Reading a minibinder's interface with MIF

The target is macrophage migration inhibitory factor (MIF) from Eubacteriales, possibly one domain of the full protein.

Target sequence: MPRITVKTNVFLNREKKYRMTLEFKEAIELIPCEKASFVMADFEDEAFMLFGDEAASDPCAAIEVAVIQDAIDKYDKEIFVQVLARMTETVMKYTQIPEDRIFAYYRNSPLWTYKRQDIIGTLVHV

Starting binder, a 70-residue helical design: SHMGRVAFLHSLLQDALALTKADPTAQDKEEDVAEIEKGIEILEAVQAGEEFTPENKEYVVEMVKEDVLG

Folding the sequences together gives this model.
Amino acid sequence: MPRITVKTNVFLNREKKYRMTLEFKEAIELIPCEKASFVMADFEDEAFMLFGDEAASDPCAAIEVAVIQDAIDKYDKEIFVQVLARMTETVMKYTQIPEDRIFAYYRNSPLWTYKRQDIIGTLVHV
Amino acid sequence: SHMGRVAFLHSLLQDALALTKADPTAQDKEEDVAEIEKGIEILEAVQAGEEFTPENKEYVVEMVKEDVLG
């Protein structure tokens, strides 16, 4: 399940972080058969971020979604784009950051462990 | 070992089942639970000596890779 990281220079209290996580889980469920049970979300708010401004004070954010492999090639790419668009909308809703100051992207992670076991090796060799 | 891999996947699906049942925000919880339970049943049958058929391997592997872990 993806690990979702939001980095922003805007403050987010615990209630906002919780509500945003719920909306991120809903966005993930646009992907057919996806289960949100292993979703892990973390937030780096009030970060120092430079994006076109000298004071580093204009609101901005980055959304990273780490996934096990390039499952994007298996499903319709438009669905995966819509997932990031929904997550962007969630960040706009809770931070008021304009959409032209938010990036969202997937990151493929080629090696994963769970309970100190090699997930990918297990799936390949079972 | 083959049975070590089966045991690990069984343990992973048991954890996924527990997380799904405990999650107050899960949509389609009943369907998700049933799918995970089917995977657990397959793995338990294999641990009991039944053949791990290609069809059942595909069901478990694809569910873990794409649906549970993503």

The site on MIF includes the N-terminal M1, a stretch from C33 to F38, the region around I68, and a C-terminal run from W112 to V126. All structures and binding effects here come from computation, not measurement. Each mutant is built on the best design so far, the incumbent, and compared with it. Substitutions are always in the binder.

Problem: Binder L9 touches MIF's T122 and V126, Q27 its E29, and V61 its L123. Is L9Y/Q27R/V61D predicted to be affinity-enhancing, affinity-reducing or neutral?

Solution: Strongly affinity-reducing. No reliable bound structure emerges, so there are no contacts to inspect. Crowding by tyrosine, or a charge against MIF's greasy L123, could be responsible.

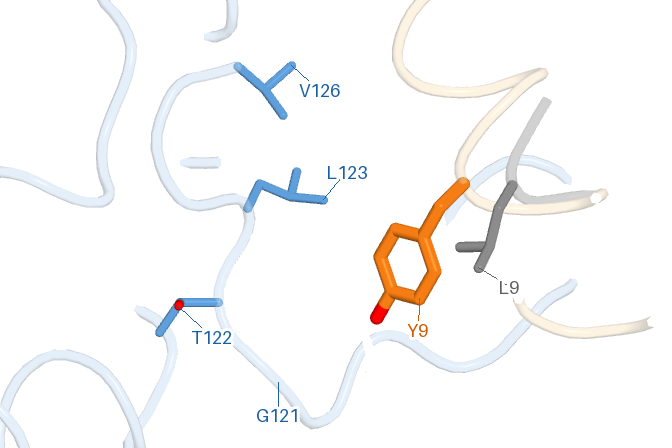
L9Y near MIF's T122 and V126, with the old side chain gray, the new one orange and target residues blue. The close-ups each come from a single predicted structure, whose polar contacts are dashed; a bond that most other predictions lack is treated as absent in the text.

Problem: Binder Q27 meets MIF's E29 and K57 its V126, while D67 touches its C33 and holds its K35 by a salt bridge and backbone hydrogen bond. Where does the prediction put Q27R/K57R/D67N: stronger binder, weaker binder or no change?

Solution: Much stronger, and it becomes the incumbent. R27 only grazes MIF's E29, R57 keeps V126, and N67 rests against K35 without the bridge. Binder E66 takes over the C33 contact and backbone bond. That rearrangement may help, but no substitution can be credited alone.

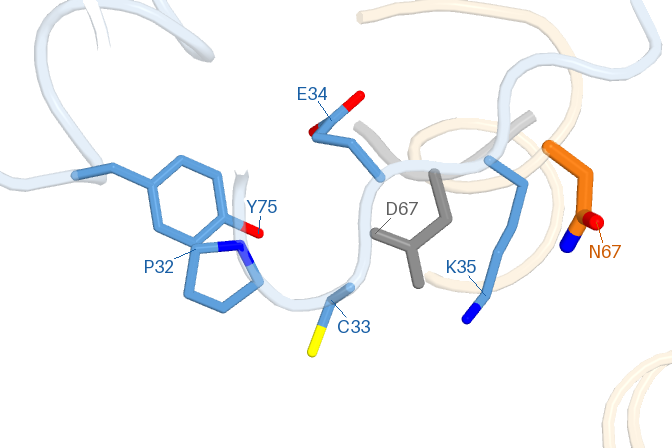
D67N beside MIF's C33, E34 and K35.

Problem: Binder L19 lies against MIF's S37 and F38, and R57 against its V126. Does L19Q/R57M gain or lose predicted affinity?

Solution: It loses affinity. Q19 keeps the same neighbors, but M57 hardly reaches MIF's V126, and binder A16 leaves F38. A polar amide probably suits that aromatic ring less than leucine does.

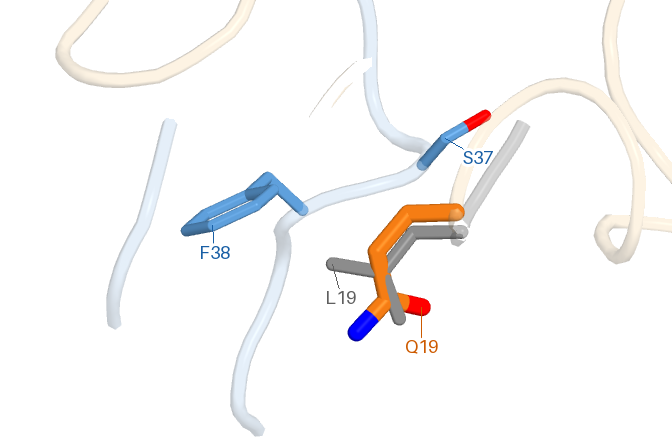
L19Q next to MIF's S37 and F38.

Problem: Binder D32 pairs with MIF's K35, while K65 pairs with its D70 and touches L123. Would D32W/K65E be expected to lose grip?

Solution: No, its modelled grip stays about the same, and the incumbent stands. Both salt bridges go, but W32 lies against MIF's E29 and K35, and binder E35 bridges to K35. The original pairs seem dispensable or replaceable.

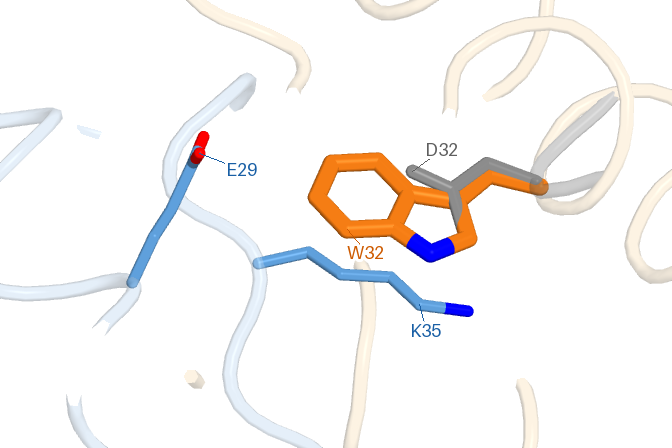
D32W with MIF's E29 and K35.

Problem: Binder F8 nestles among MIF's Y114, Q117, I119 and T122, while E66 touches its C33 and bonds to the K35 backbone. What is the expected affinity change for F8Q/E66L?

Solution: A large decrease. Q8 hydrogen-bonds to MIF's T122 but gives up Y114 and I119, and L66 loses the backbone bond. A new polar bond is probably poor payment for an aromatic ring's packing.

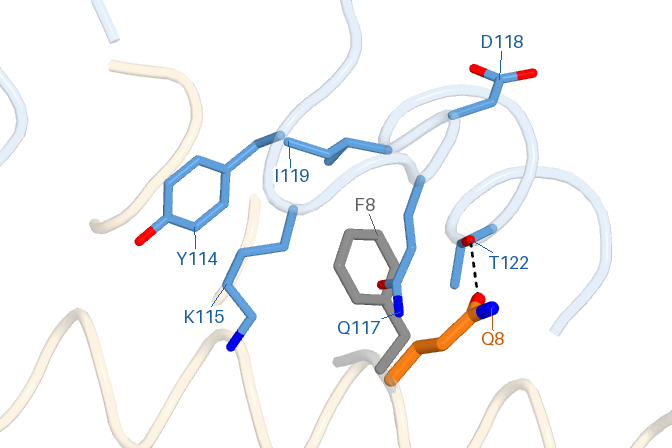
F8Q among MIF's Y114, Q117, I119 and T122.

Problem: Binder K65 meets MIF's D70 and L123, and E66 its C33 and K35. V68 touches its F38 and bonds to the M1 backbone. Is K65P/E66D/V68A predicted to enhance affinity, reduce it or leave it alone?

Solution: It reduces affinity sharply, and the pose shifts. P65 now sits by MIF's M1 and F38, D66 approaches the like-charged E34, and A68 makes only glancing contacts. Proline may disrupt the end of the third helix.

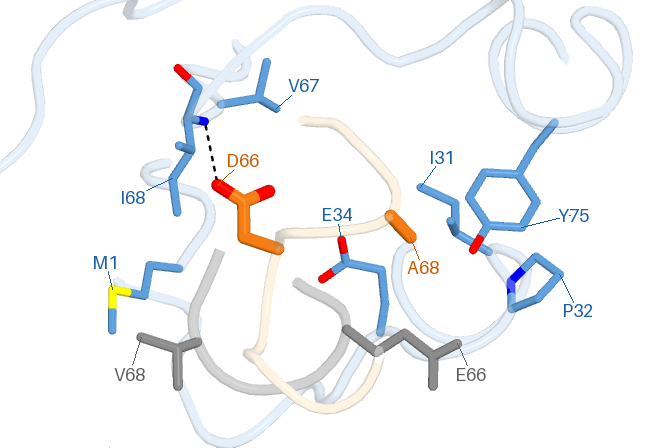
E66D and V68A near MIF's M1, E34 and I68, with the old binder laid onto the new pose.

Problem: Binder L19 and V68 both touch MIF's F38, and D32 pairs with its K35. In the model, is L19P/D32G/V68G stronger, weaker or unchanged?

Solution: Much weaker. G68 keeps its backbone bond to MIF's M1 but loses F38, P19 loses S37, and G32 scarcely meets K35. Proline and glycine likely destabilize the helices as well as thinning the interface.

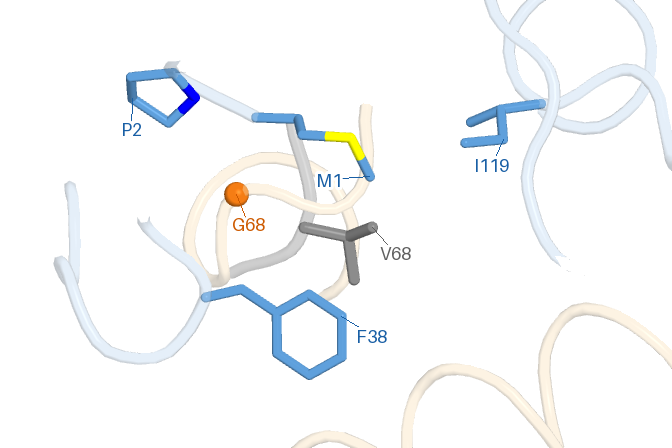
V68G near MIF's M1, P2 and F38.

Problem: Binder T25 touches MIF's L22, and L69 sits among its I68, W112 and I119. Does T25V/L69Y gain or lose computed affinity?

Solution: It loses affinity. V25 adds contact with MIF's K25, while Y69 trades W112 for D70 and L123. Tyrosine may fit this hydrophobic recess less well than leucine.

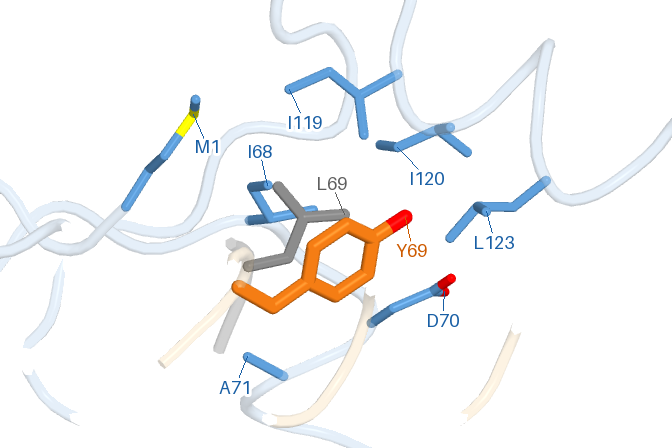
L69Y among MIF's I68, D70, I119 and L123.

Problem: Binder R5 lies along MIF's T122, H125 and V126, F8 against its Y114 and I119, and R57 against its V126. Would R5M/F8Y/R57Y loosen the predicted grip?

Solution: Yes, considerably. Both tyrosines hydrogen-bond to MIF's backbone, but M5 only skims T122 and H125, and binder positions 5, 9 and 52 all lose V126. A weakened hold on the target's tail is a plausible cause.

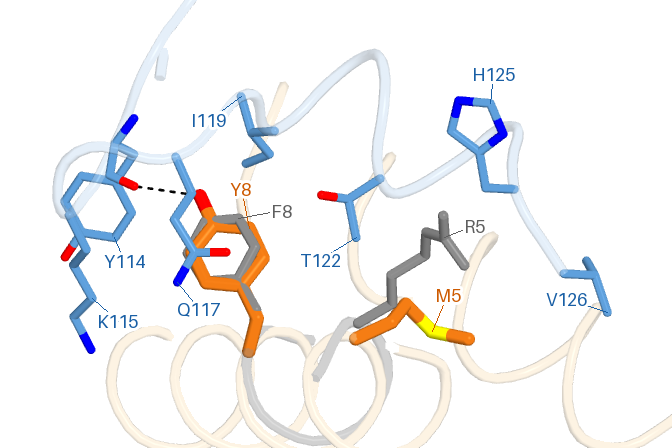
F8Y and R5M with MIF's Y114, T122, H125 and V126.

Problem: Binder R5 spans MIF's T122, H125 and V126, F8 adjoins its Y114, and K65 meets its D70 and L123. What affinity change is expected for R5Q/F8W/K65L?

Solution: A large decrease. W8 keeps the ring's neighbors and bonds to MIF's Y114 backbone, but Q5 retains only T122. L65 drops the D70 bridge, a loss tolerated earlier, so suspicion falls more on position 5 or tryptophan's bulk.

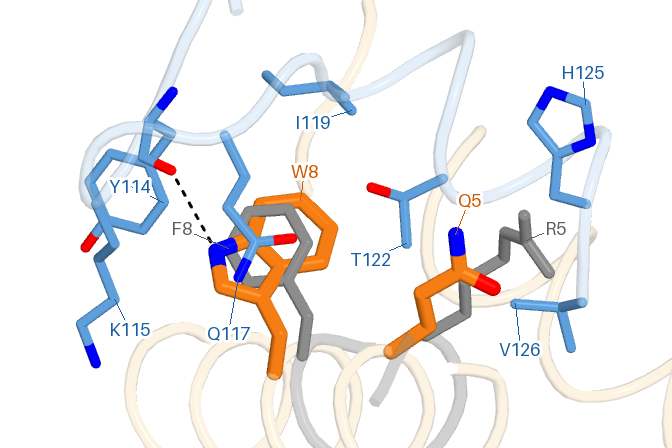
F8W and R5Q beside MIF's Y114, I119, T122 and H125.

Problem: Binder D23 pairs with MIF's K25 and hydrogen-bonds to its S37, close to the like-charged E29. E66 meets its C33 and K35. Does the prediction class D23I/E66K as enhancing, reducing or neutral for affinity?

Solution: Affinity-reducing. K66 preserves the backbone bond to MIF's K35, but I23 forfeits both polar links. That loss, or a lysine placed beside a lysine, may explain the drop.

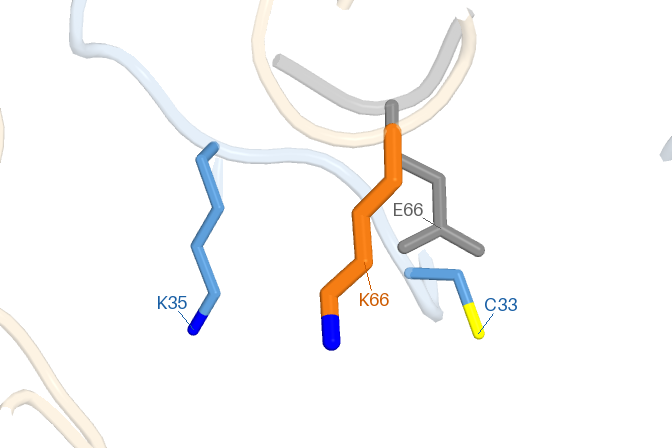
E66K alongside MIF's C33 and K35.

Problem: Binder R5 covers MIF's T122, H125 and V126, F8 touches its Y114 and I119, and T20 brushes its S37. Is R5K/F8Y/T20V computed to be stronger, weaker or unchanged?

Solution: Essentially unchanged, so the incumbent stays. K5 keeps arginine's partners, Y8 bonds to the backbone of MIF's Y114 and Q117, and V20 remains peripheral. A long, positive residue seems to suffice at 5, and the earlier drop with F8Y probably owed more to its companions.

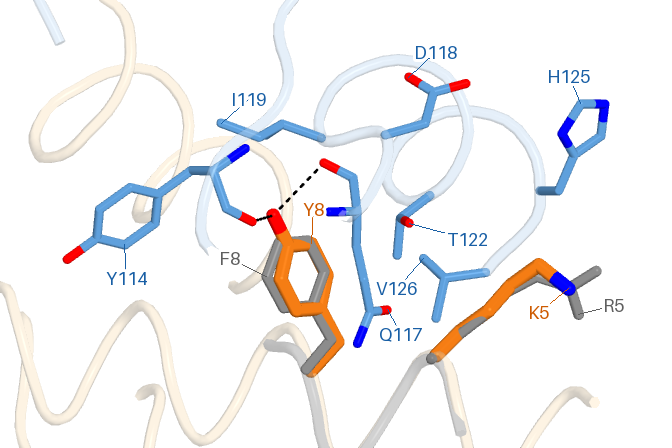
F8Y and R5K with MIF's Y114, Q117, H125 and V126.

Problem: Binder V68 touches MIF's F38, and L69 its I68, W112 and I119. Is V68R/L69M predicted to gain or lose affinity?

Solution: It loses a great deal. R68 reaches MIF's Y114 as well as F38, but M69 keeps only I68. A bulky charge among aromatics and the loss of leucine's branched shape could both hurt.

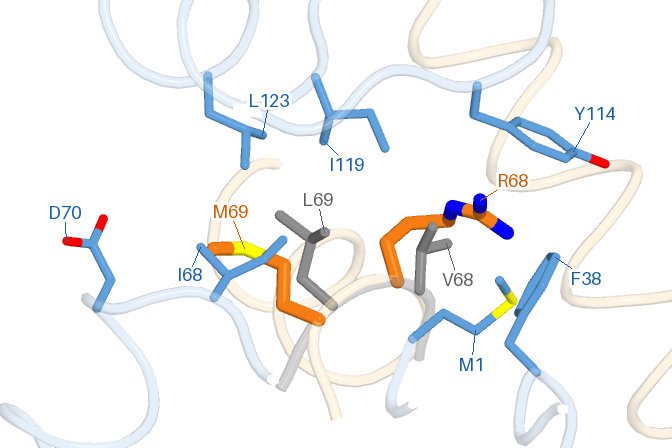
L69M and V68R near MIF's F38, I68 and Y114.

Problem: Neither binder H2 nor E31 makes steady contact with MIF. Would H2F/E31Q be expected to lose grip?

Solution: No, its predicted grip tightens, and it becomes the incumbent. F2 settles against MIF's V126, while Q31 still has no steady partner. Extra hydrophobic cover is the likelier reason, though removing a negative charge may contribute.

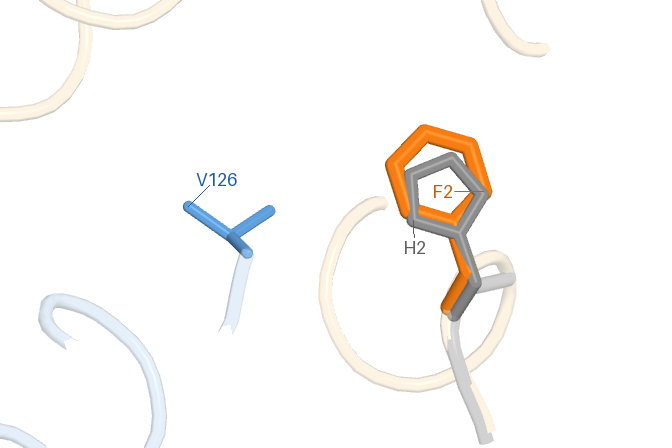
H2F beside MIF's V126.

Problem: Binder R5 contacts MIF's T122, H125 and V126, L12 its Y114, and L69 its M1, I68, W112 and I119. What is the expected affinity change for R5V/L12F/L69A?

Solution: A large decrease. F12 adds MIF's F38, but V5 keeps only T122, and A69 touches just M1 and P2. Both shortened side chains probably leave hydrophobic surface uncovered.

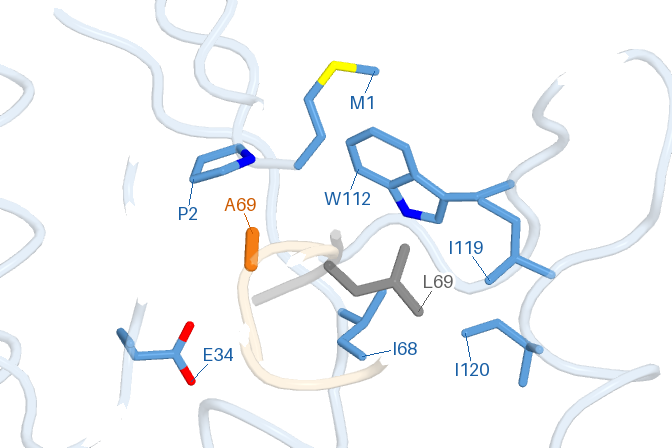
L69A with MIF's M1, I68, W112 and I119.

Problem: Binder R5 runs along MIF's T122, H125 and V126, and V68 rests on its F38. Is R5Q/V68Y predicted to be affinity-enhancing, affinity-reducing or neutral?

Solution: Strongly affinity-reducing. Q5 loses MIF's H125. Y68 reaches its Y114, but binder F8 loses that residue, and D15 and A16 lose F38. The larger ring may displace the first helix.

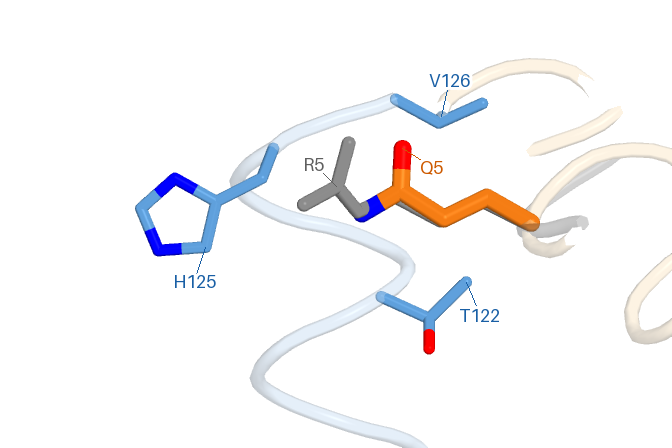
R5Q by MIF's T122, H125 and V126.

The best design carries H2F, Q27R, E31Q, K57R and D67N. It has a confidently modelled interface and is predicted to bind far better than the start.

Final sequence: SFMGRVAFLHSLLQDALALTKADPTARDKEQDVAEIEKGIEILEAVQAGEEFTPENREYVVEMVKENVLG

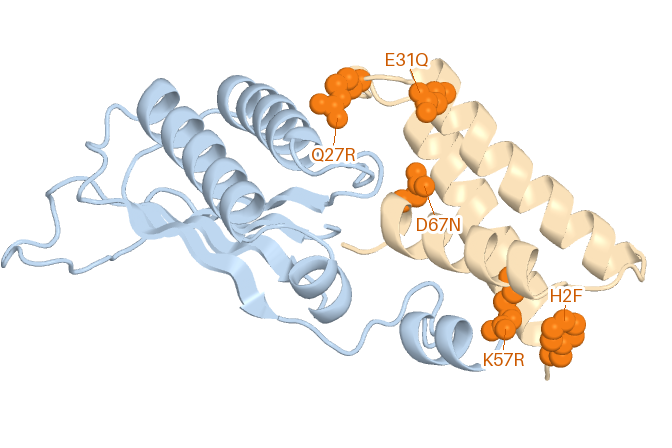
The final complex, with MIF pale blue, the binder pale orange and side chains that differ from the start as orange spheres.

What does this target want? Substitutions always came in groups, so these lessons are inferences. The predictions favor a long, positive side chain at binder position 5 along MIF's tail, phenylalanine or tyrosine at 8 near its I119, and hydrophobic cover for its V126 from F2 and L9, with R57 alongside. They favor leucine at 19 and a compact valine at 68 against MIF's F38, and leucine at 69 among its I68, W112 and I119.

Among polar contacts, the predictions favor keeping binder D23 by MIF's K25 and S37, and E66 bonded to its K35 backbone, while the salt bridges from binder positions 32, 65 and 67 look negotiable. They disfavor proline or glycine in the helices, polar replacements for hydrophobic contacts, uncharged residues at 5, and resizing 68 or 69.